# Nanobody mutations against a PC4 domain protein

The target is the transcriptional coactivator p15 (PC4) C-terminal domain-containing protein from Haloferacales.

Target sequence: MEWTRNRSEEDLVEWTRADGYVTIRRRRRADGGWVVRLDRLYQAPEGSGYRRERVDDVESAERLVEAWKDEHGAAEEQSST

Starting nanobody (the binder), numbered sequentially along its chain: QLQLQESGPGLVKPSETLSLTCTVSGGPVIARDTYWGWIRQPPGKGLEWIGHIADNGTTIYNPSLENRVTISVDTSKNQFSLKLSSVTAADTAVYYCARIAIDDDAPAPKVYRGQGTLVTVSS

All structures and binding effects described here are computed predictions, not laboratory measurements.

## The CDR loops and the target's strands

Step 1. What does the binder mutation Ile60→Val do in CDR2?

Prediction: It is predicted to be neutral, so the starting design stays. Valine rests against target Asn6 and Thr16 as isoleucine does, which suggests that the extra methyl group adds little.

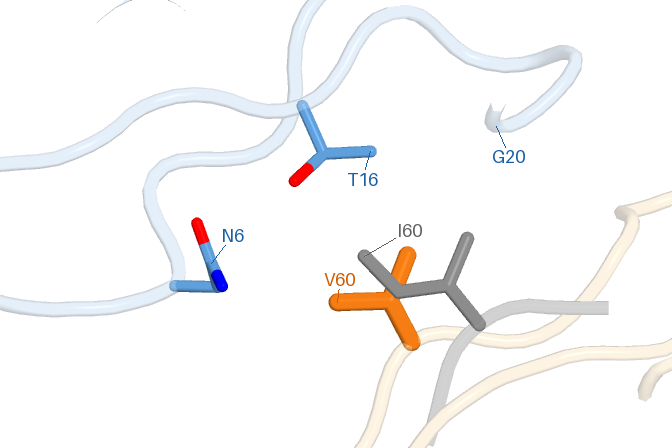
Ile60→Val, with the old side chain in gray, the new one in orange, and target Asn6, Thr16 and Gly20 in blue. Each close-up shows one of several predicted models, with close polar atoms joined by dashes; the text counts only contacts that most of the models share.

Step 2. What happens with Tyr35→Asp, Thr58→Asp, Ile102→Asp and Ala108→Glu together?

Prediction: Computed binding goes down, and the set is dropped. Beforehand, binder Tyr35 hydrogen-bonds to target Glu14, Thr58 meets target Asn6, Ile102 lies against target Arg25, Arg37 and Asp39, and Ala108 grazes target Arg37. The variant cannot be placed reliably. Acids near target Glu14 and Asp39 may be repelled, but no single mutation can be blamed.

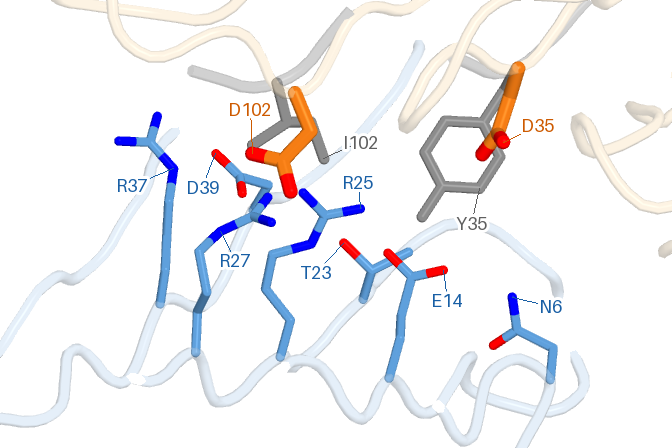
Ile102→Asp and Tyr35→Asp overlaid on the earlier pose, with target Glu14, Arg25, Arg37 and Asp39.

Step 3. How does the combination Tyr35→Ile, Ile60→Val, Ala101→Tyr and Pro107→Gln fare?

Prediction: It is predicted to be beneficial, and all four mutations carry forward. Binder Ile35 gives up the hydrogen bond to target Glu14 and only brushes the surface. Val60 still meets target Thr16, and position 101 has no stable contact before or after. Gln107 keeps proline's contact with target Tyr50 and adds a hydrogen bond to it. Target Arg25 also gains a backbone hydrogen bond with binder Ile102 and a salt bridge with binder Asp104. Which mutation matters most is unresolved.

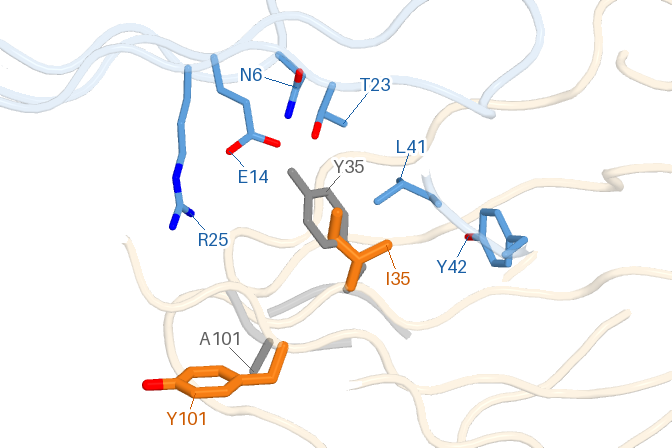
Tyr35→Ile and Ala101→Tyr, with target Glu14, Thr23, Arg25, Leu41 and Tyr42.

Step 4. What comes of Ala54→Ile in CDR2?

Prediction: Computed binding goes up, making this the best design so far. Alanine has no lasting contact, whereas isoleucine reaches target Asn6 and Arg7. The larger nonpolar side chain probably fills unused space.

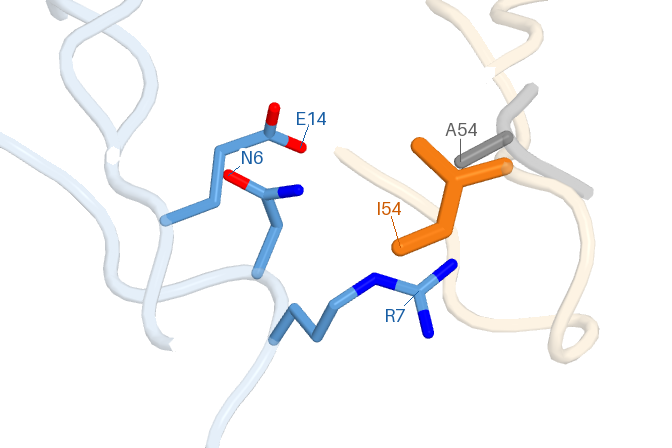
Ala54→Ile, with target Asn6, Arg7 and Glu14.

## Around the target's arginines

Step 5. What is the effect of Asp104→Gln in CDR3?

Prediction: The mutation is predicted to weaken binding and is not kept. Aspartate forms salt bridges with target Arg25, Arg27 and Arg29. Neutral glutamine still lies against Arg27 but cannot pair charges with this cluster, the likely cause. A backbone hydrogen bond to target Arg37 also goes, as does binder Asp105's salt bridge to target Arg29.

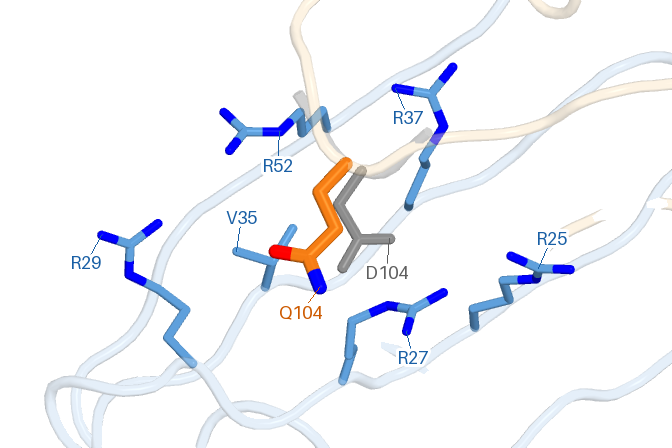
Asp104→Gln, with target Arg25, Arg27, Arg29, Arg37 and Arg52.

Step 6. What about Asp104→Ser?

Prediction: This is predicted to be deleterious too, so aspartate stays. Serine touches target Arg27 but loses the salt bridges and the backbone hydrogen bonds to target Arg37 and Arg52. With both a long and a short polar replacement falling behind, negative charge appears to be what counts.

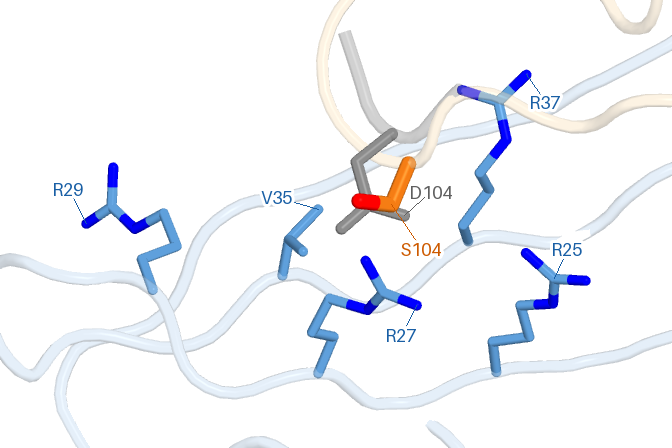
Asp104→Ser, with target Arg25, Arg27, Arg29 and Arg37.

Step 7. How does Arg32→Trp in CDR1 affect the design?

Prediction: Computed binding falls, and the mutation is set aside. Binder Arg32 sits near the similarly charged target Arg27. Tryptophan removes that apparent repulsion but hardly reaches Arg27. The cost may be indirect, since binder His52 loses its hydrogen bond to target Tyr42 and binder Ile54 loses contact with target Asn6.

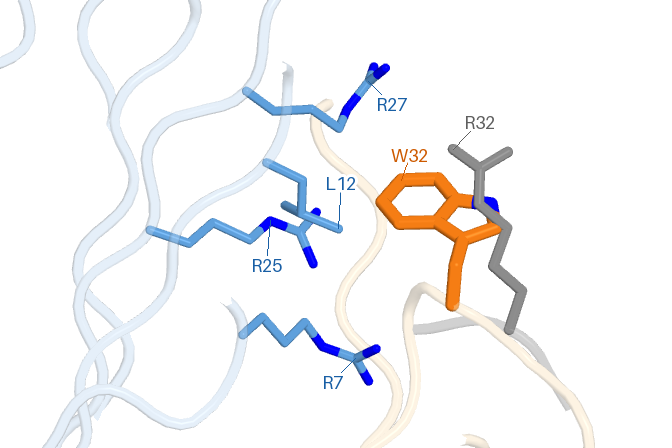
Arg32→Trp, with target Arg7, Leu12, Arg25 and Arg27.

Step 8. What do Arg32→Asp, Asn56→Ala, Ala106→Gln and Gln107→Tyr do jointly?

Prediction: They are predicted to weaken binding greatly, and none is kept. In the best design so far, Arg32 is near target Arg27, Asn56 leans on target Arg7, and Ala106 and Gln107 make backbone hydrogen bonds to target Arg37 and Tyr50, respectively. An acid near Arg27 might seem attractive, but the variant has no dependable modelled placement, and the mutations' effects cannot be separated.

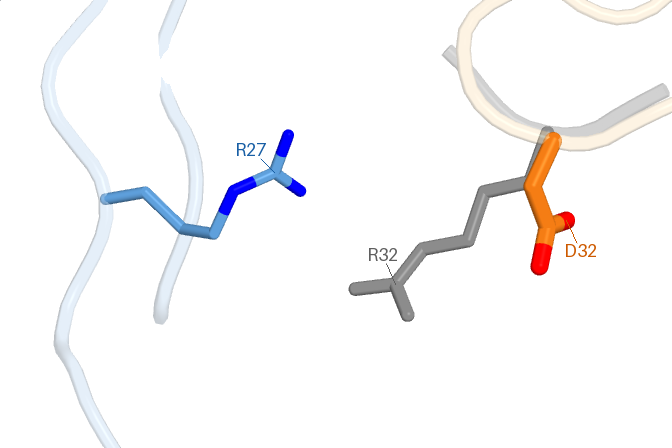
Arg32→Asp overlaid on the earlier pose, with target Arg27.

## CDR3 and its surroundings

Step 9. What follows from Ile102→Tyr?

Prediction: Computed binding drops sharply, so isoleucine stays. It nestles against target Arg25, Arg37 and Asp39, with a backbone hydrogen bond to Arg25. Tyrosine gains a hydrogen bond to target Thr23 but gives up that backbone bond and the Arg37 contact. The ring probably fits this spot less well.

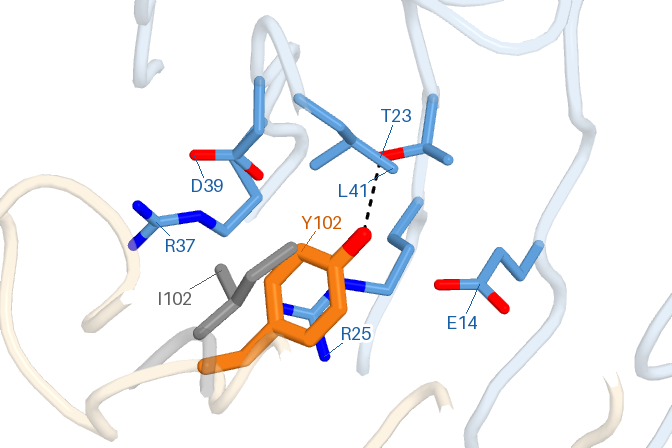
Ile102→Tyr, with target Thr23, Arg25, Arg37 and Asp39.

Step 10. What does Val111→Asn do?

Prediction: It is predicted to strengthen binding and carries forward. Valine makes no consistent contact, while asparagine lightly touches target Tyr42 and Ala44. Binder framework residue Trp49 also gains packing and a backbone hydrogen bond with target Tyr21, so the benefit may come from how the whole nanobody settles.

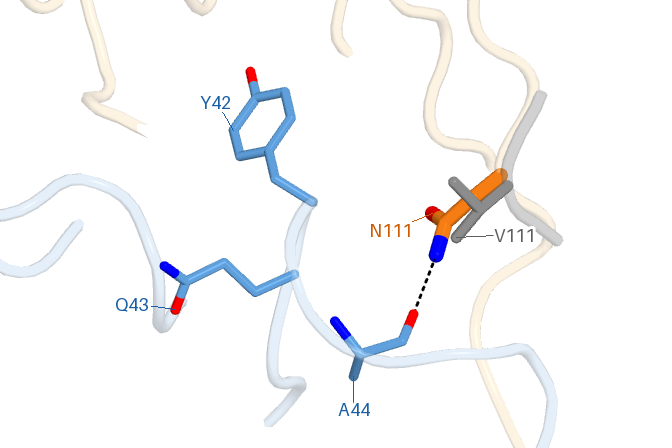
Val111→Asn, with target Tyr42, Gln43 and Ala44.

Step 11. How does Asp103→Asn turn out?

Prediction: It is predicted to be strongly deleterious and is discarded. Aspartate only skims target Arg25 and Arg37, yet with asparagine no reliable bound arrangement emerges. Direct contacts do not explain so large an effect. The charge may attract the arginines from a distance or help shape the loop.

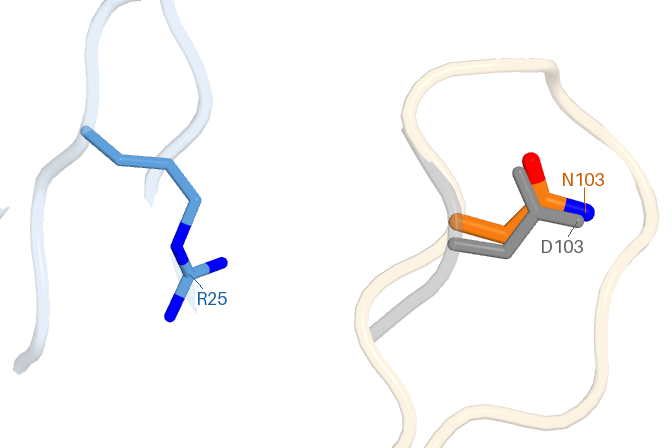
Asp103→Asn, with target Arg25.

Step 12. What changes with Ala108→Pro?

Prediction: Computed binding is about the same, and alanine remains. Proline turns a glancing contact with target Tyr50 into a closer one. Backbone hydrogen bonds to target Arg37 shift from binder Asp104 and Ala106 to binder Asp103 and Asp105, and Asp105 loses its salt bridge to target Arg29. Gains and losses seem to cancel.

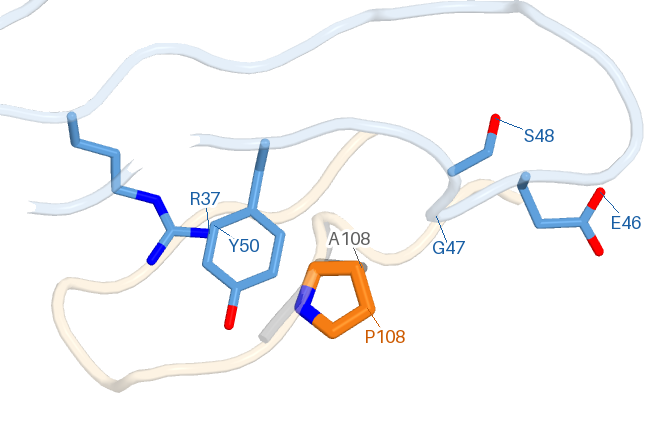
Ala108→Pro, with target Arg37, Gly47, Ser48 and Tyr50.

Step 13. What does Ile102→Asp do on its own?

Prediction: It is predicted to weaken binding severely and is rejected. Isoleucine lies against target Arg25, Arg37 and Asp39, while the variant's position on the target is uncertain. Despite the nearby arginines, aspartate probably offers too little nonpolar surface, and Asp39 may repel it.

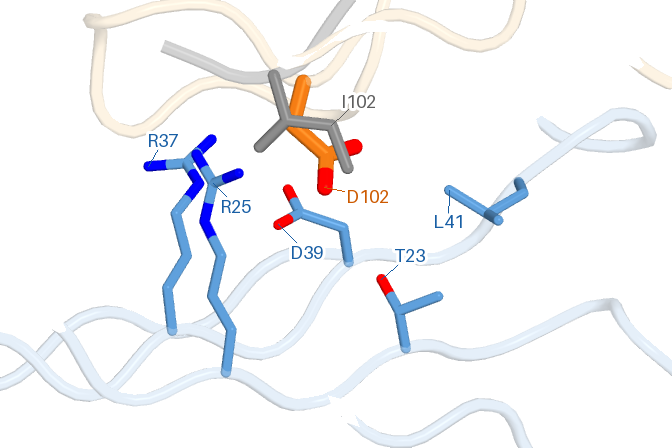
Ile102→Asp overlaid on the earlier pose, with target Arg25, Arg37 and Asp39.

Step 14. What is the result of Pro109→Leu?

Prediction: Computed binding goes far down, so proline is retained. Proline sits against target Asp39, and the leucine variant cannot be positioned with confidence. The rigid ring may hold CDR3 in shape, or leucine may be too bulky here.

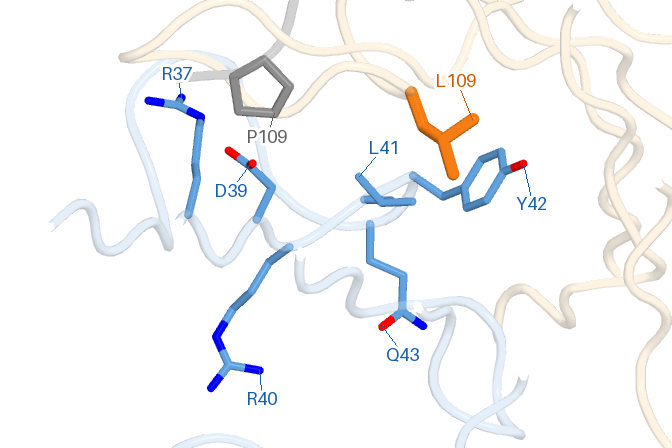
Pro109→Leu overlaid on the earlier pose, with target Arg37, Asp39 and Leu41.

## Contacts across CDR1, CDR2 and CDR3

Step 15. How does the design respond to Asp55→Tyr in CDR2?

Prediction: The mutation is predicted to be highly deleterious and is dropped. Aspartate's salt bridge to target Arg7 gives way to packing against that arginine and a hydrogen bond to target Glu9. Binder Arg32 picks up contacts with the same pair, while binder Ile102 loses its backbone bond to target Arg25. The new contacts apparently cannot make up for those lost.

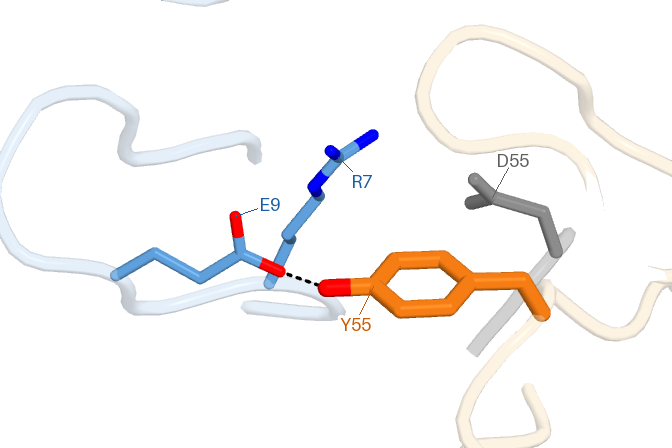
Asp55→Tyr, with target Arg7 and Glu9.

Step 16. What happens with Ile102→Val in CDR3?

Prediction: Computed binding falls steeply, and isoleucine stays. Valine preserves the contacts with target Arg25 and Asp39 but no longer lies against target Arg37, which also loses its backbone bond with binder Asp104. Together with tyrosine and aspartate, this suggests a site that suits isoleucine's particular size and nonpolar shape.

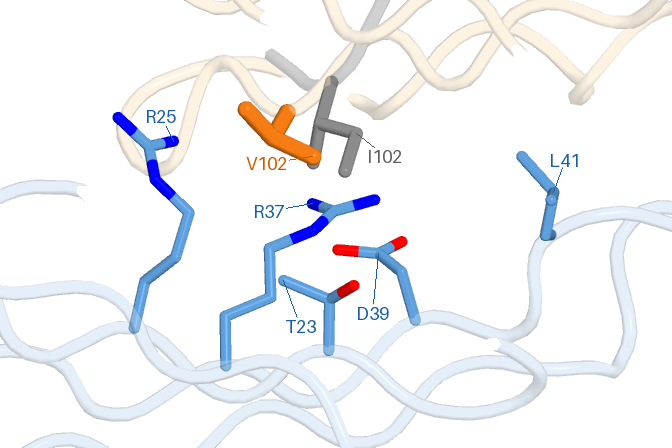
Ile102→Val, with target Arg25, Arg37 and Asp39.

Step 17. What is the effect of Trp36→Asn in CDR1?

Prediction: It is predicted to be beneficial and joins the best design so far. Neither residue makes stable contact with the target. Elsewhere, binder Asn56 gains contact with target Arg7, and binder Asn111 hydrogen-bonds to the backbone of target Tyr42. The effect is presumably indirect, perhaps a shift in the loops.

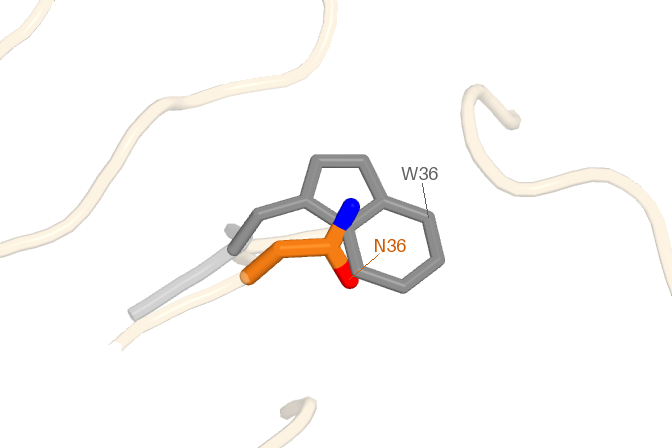
Trp36→Asn, with no target residue near enough to be drawn.

Step 18. How does Ile35→Glu fare next door?

Prediction: It is predicted to weaken binding markedly and is not adopted. Isoleucine brushes target Leu41 and Tyr42, whereas glutamate brings negative charge close to target Glu14. Repulsion is a plausible cause, consistent with the set containing aspartate here in step 2. Binder His52 also loses its hydrogen bond to target Tyr42.

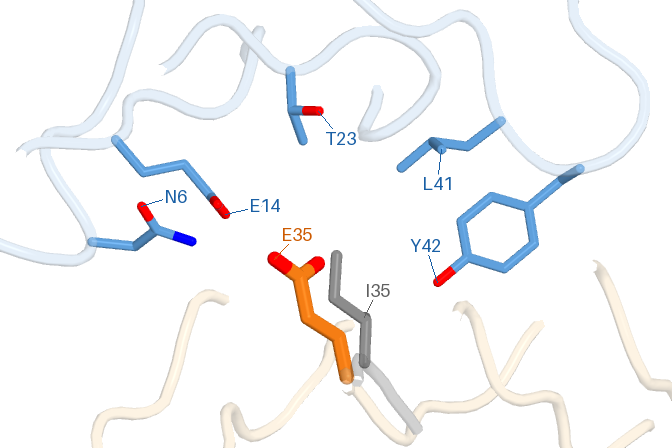
Ile35→Glu, with target Glu14, Leu41 and Tyr42.

Step 19. What comes of combining Asn56→Ile, Ile100→Leu, Ala106→Tyr and Gln107→Leu?

Prediction: Computed binding goes down by a wide margin, and the set is discarded. Binder Ile56 keeps the contact with target Arg7, but Leu100 holds only target Leu41 and lets go of Tyr42. Binder Tyr106 and Leu107 lose their predecessors' backbone hydrogen bonds to target Arg37 and Tyr50. A loosened CDR3 is a likely explanation, though no mutation is isolated.

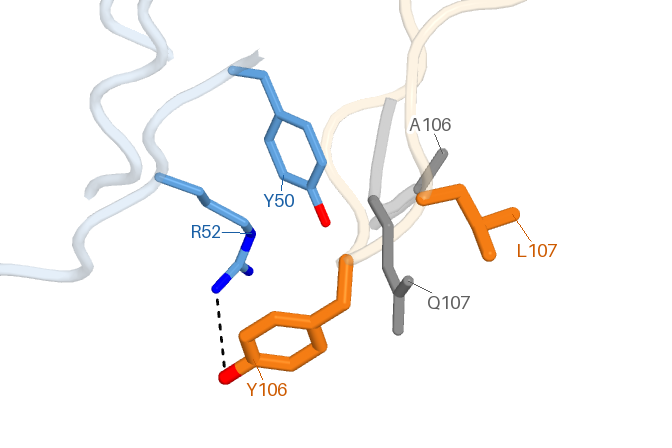
Gln107→Leu and Ala106→Tyr, with target Tyr50 and Arg52.

## The whole interface

The best design overall comes from step 17 and is predicted to bind far better than the start, with a confidently modelled interface. It carries Tyr35→Ile, Trp36→Asn, Ala54→Ile, Ile60→Val, Ala101→Tyr, Pro107→Gln and Val111→Asn.

Final sequence: QLQLQESGPGLVKPSETLSLTCTVSGGPVIARDTINGWIRQPPGKGLEWIGHIIDNGTTVYNPSLENRVTISVDTSKNQFSLKLSSVTAADTAVYYCARIYIDDDAQAPKNYRGQGTLVTVSS

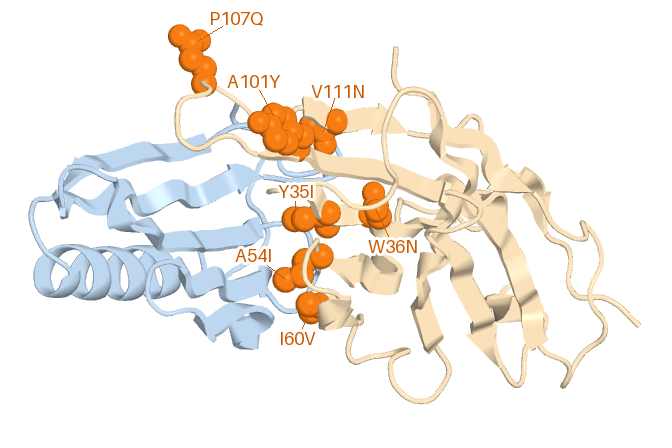
The final complex, with the target in pale blue, the binder in pale orange and side chains that differ from the start as orange spheres.

What does this target want from a binder?

The predictions favor acids facing its arginines: binder Asp104 at target Arg25 and Arg27, binder Asp55 at target Arg7, and binder Asp103 despite its faint contacts. Binder Asp33 and Asp105 also form modelled salt bridges, though neither is tested by mutation.

They also favor closely fitting nonpolar side chains: Ile102 against target Arg25, Arg37 and Asp39, Pro109 against target Asp39, and Ile54 against target Arg7. Backbone hydrogen bonds tie CDR3 to target Arg37, Tyr50 and Arg52, while binder Ile39, Trp49, His52, Ile100 and the polar Asn111 gather around target Tyr42. Binder position 60 accepts isoleucine or valine, and asparagine is favored over tryptophan at 36 without a direct contact.

The predictions argue against removing the negative charge at binder positions 55, 103 or 104, resizing Ile102, or putting leucine at 109 or tryptophan at 32. They also disfavor acids at 35 or 102, where the target presents acids of its own.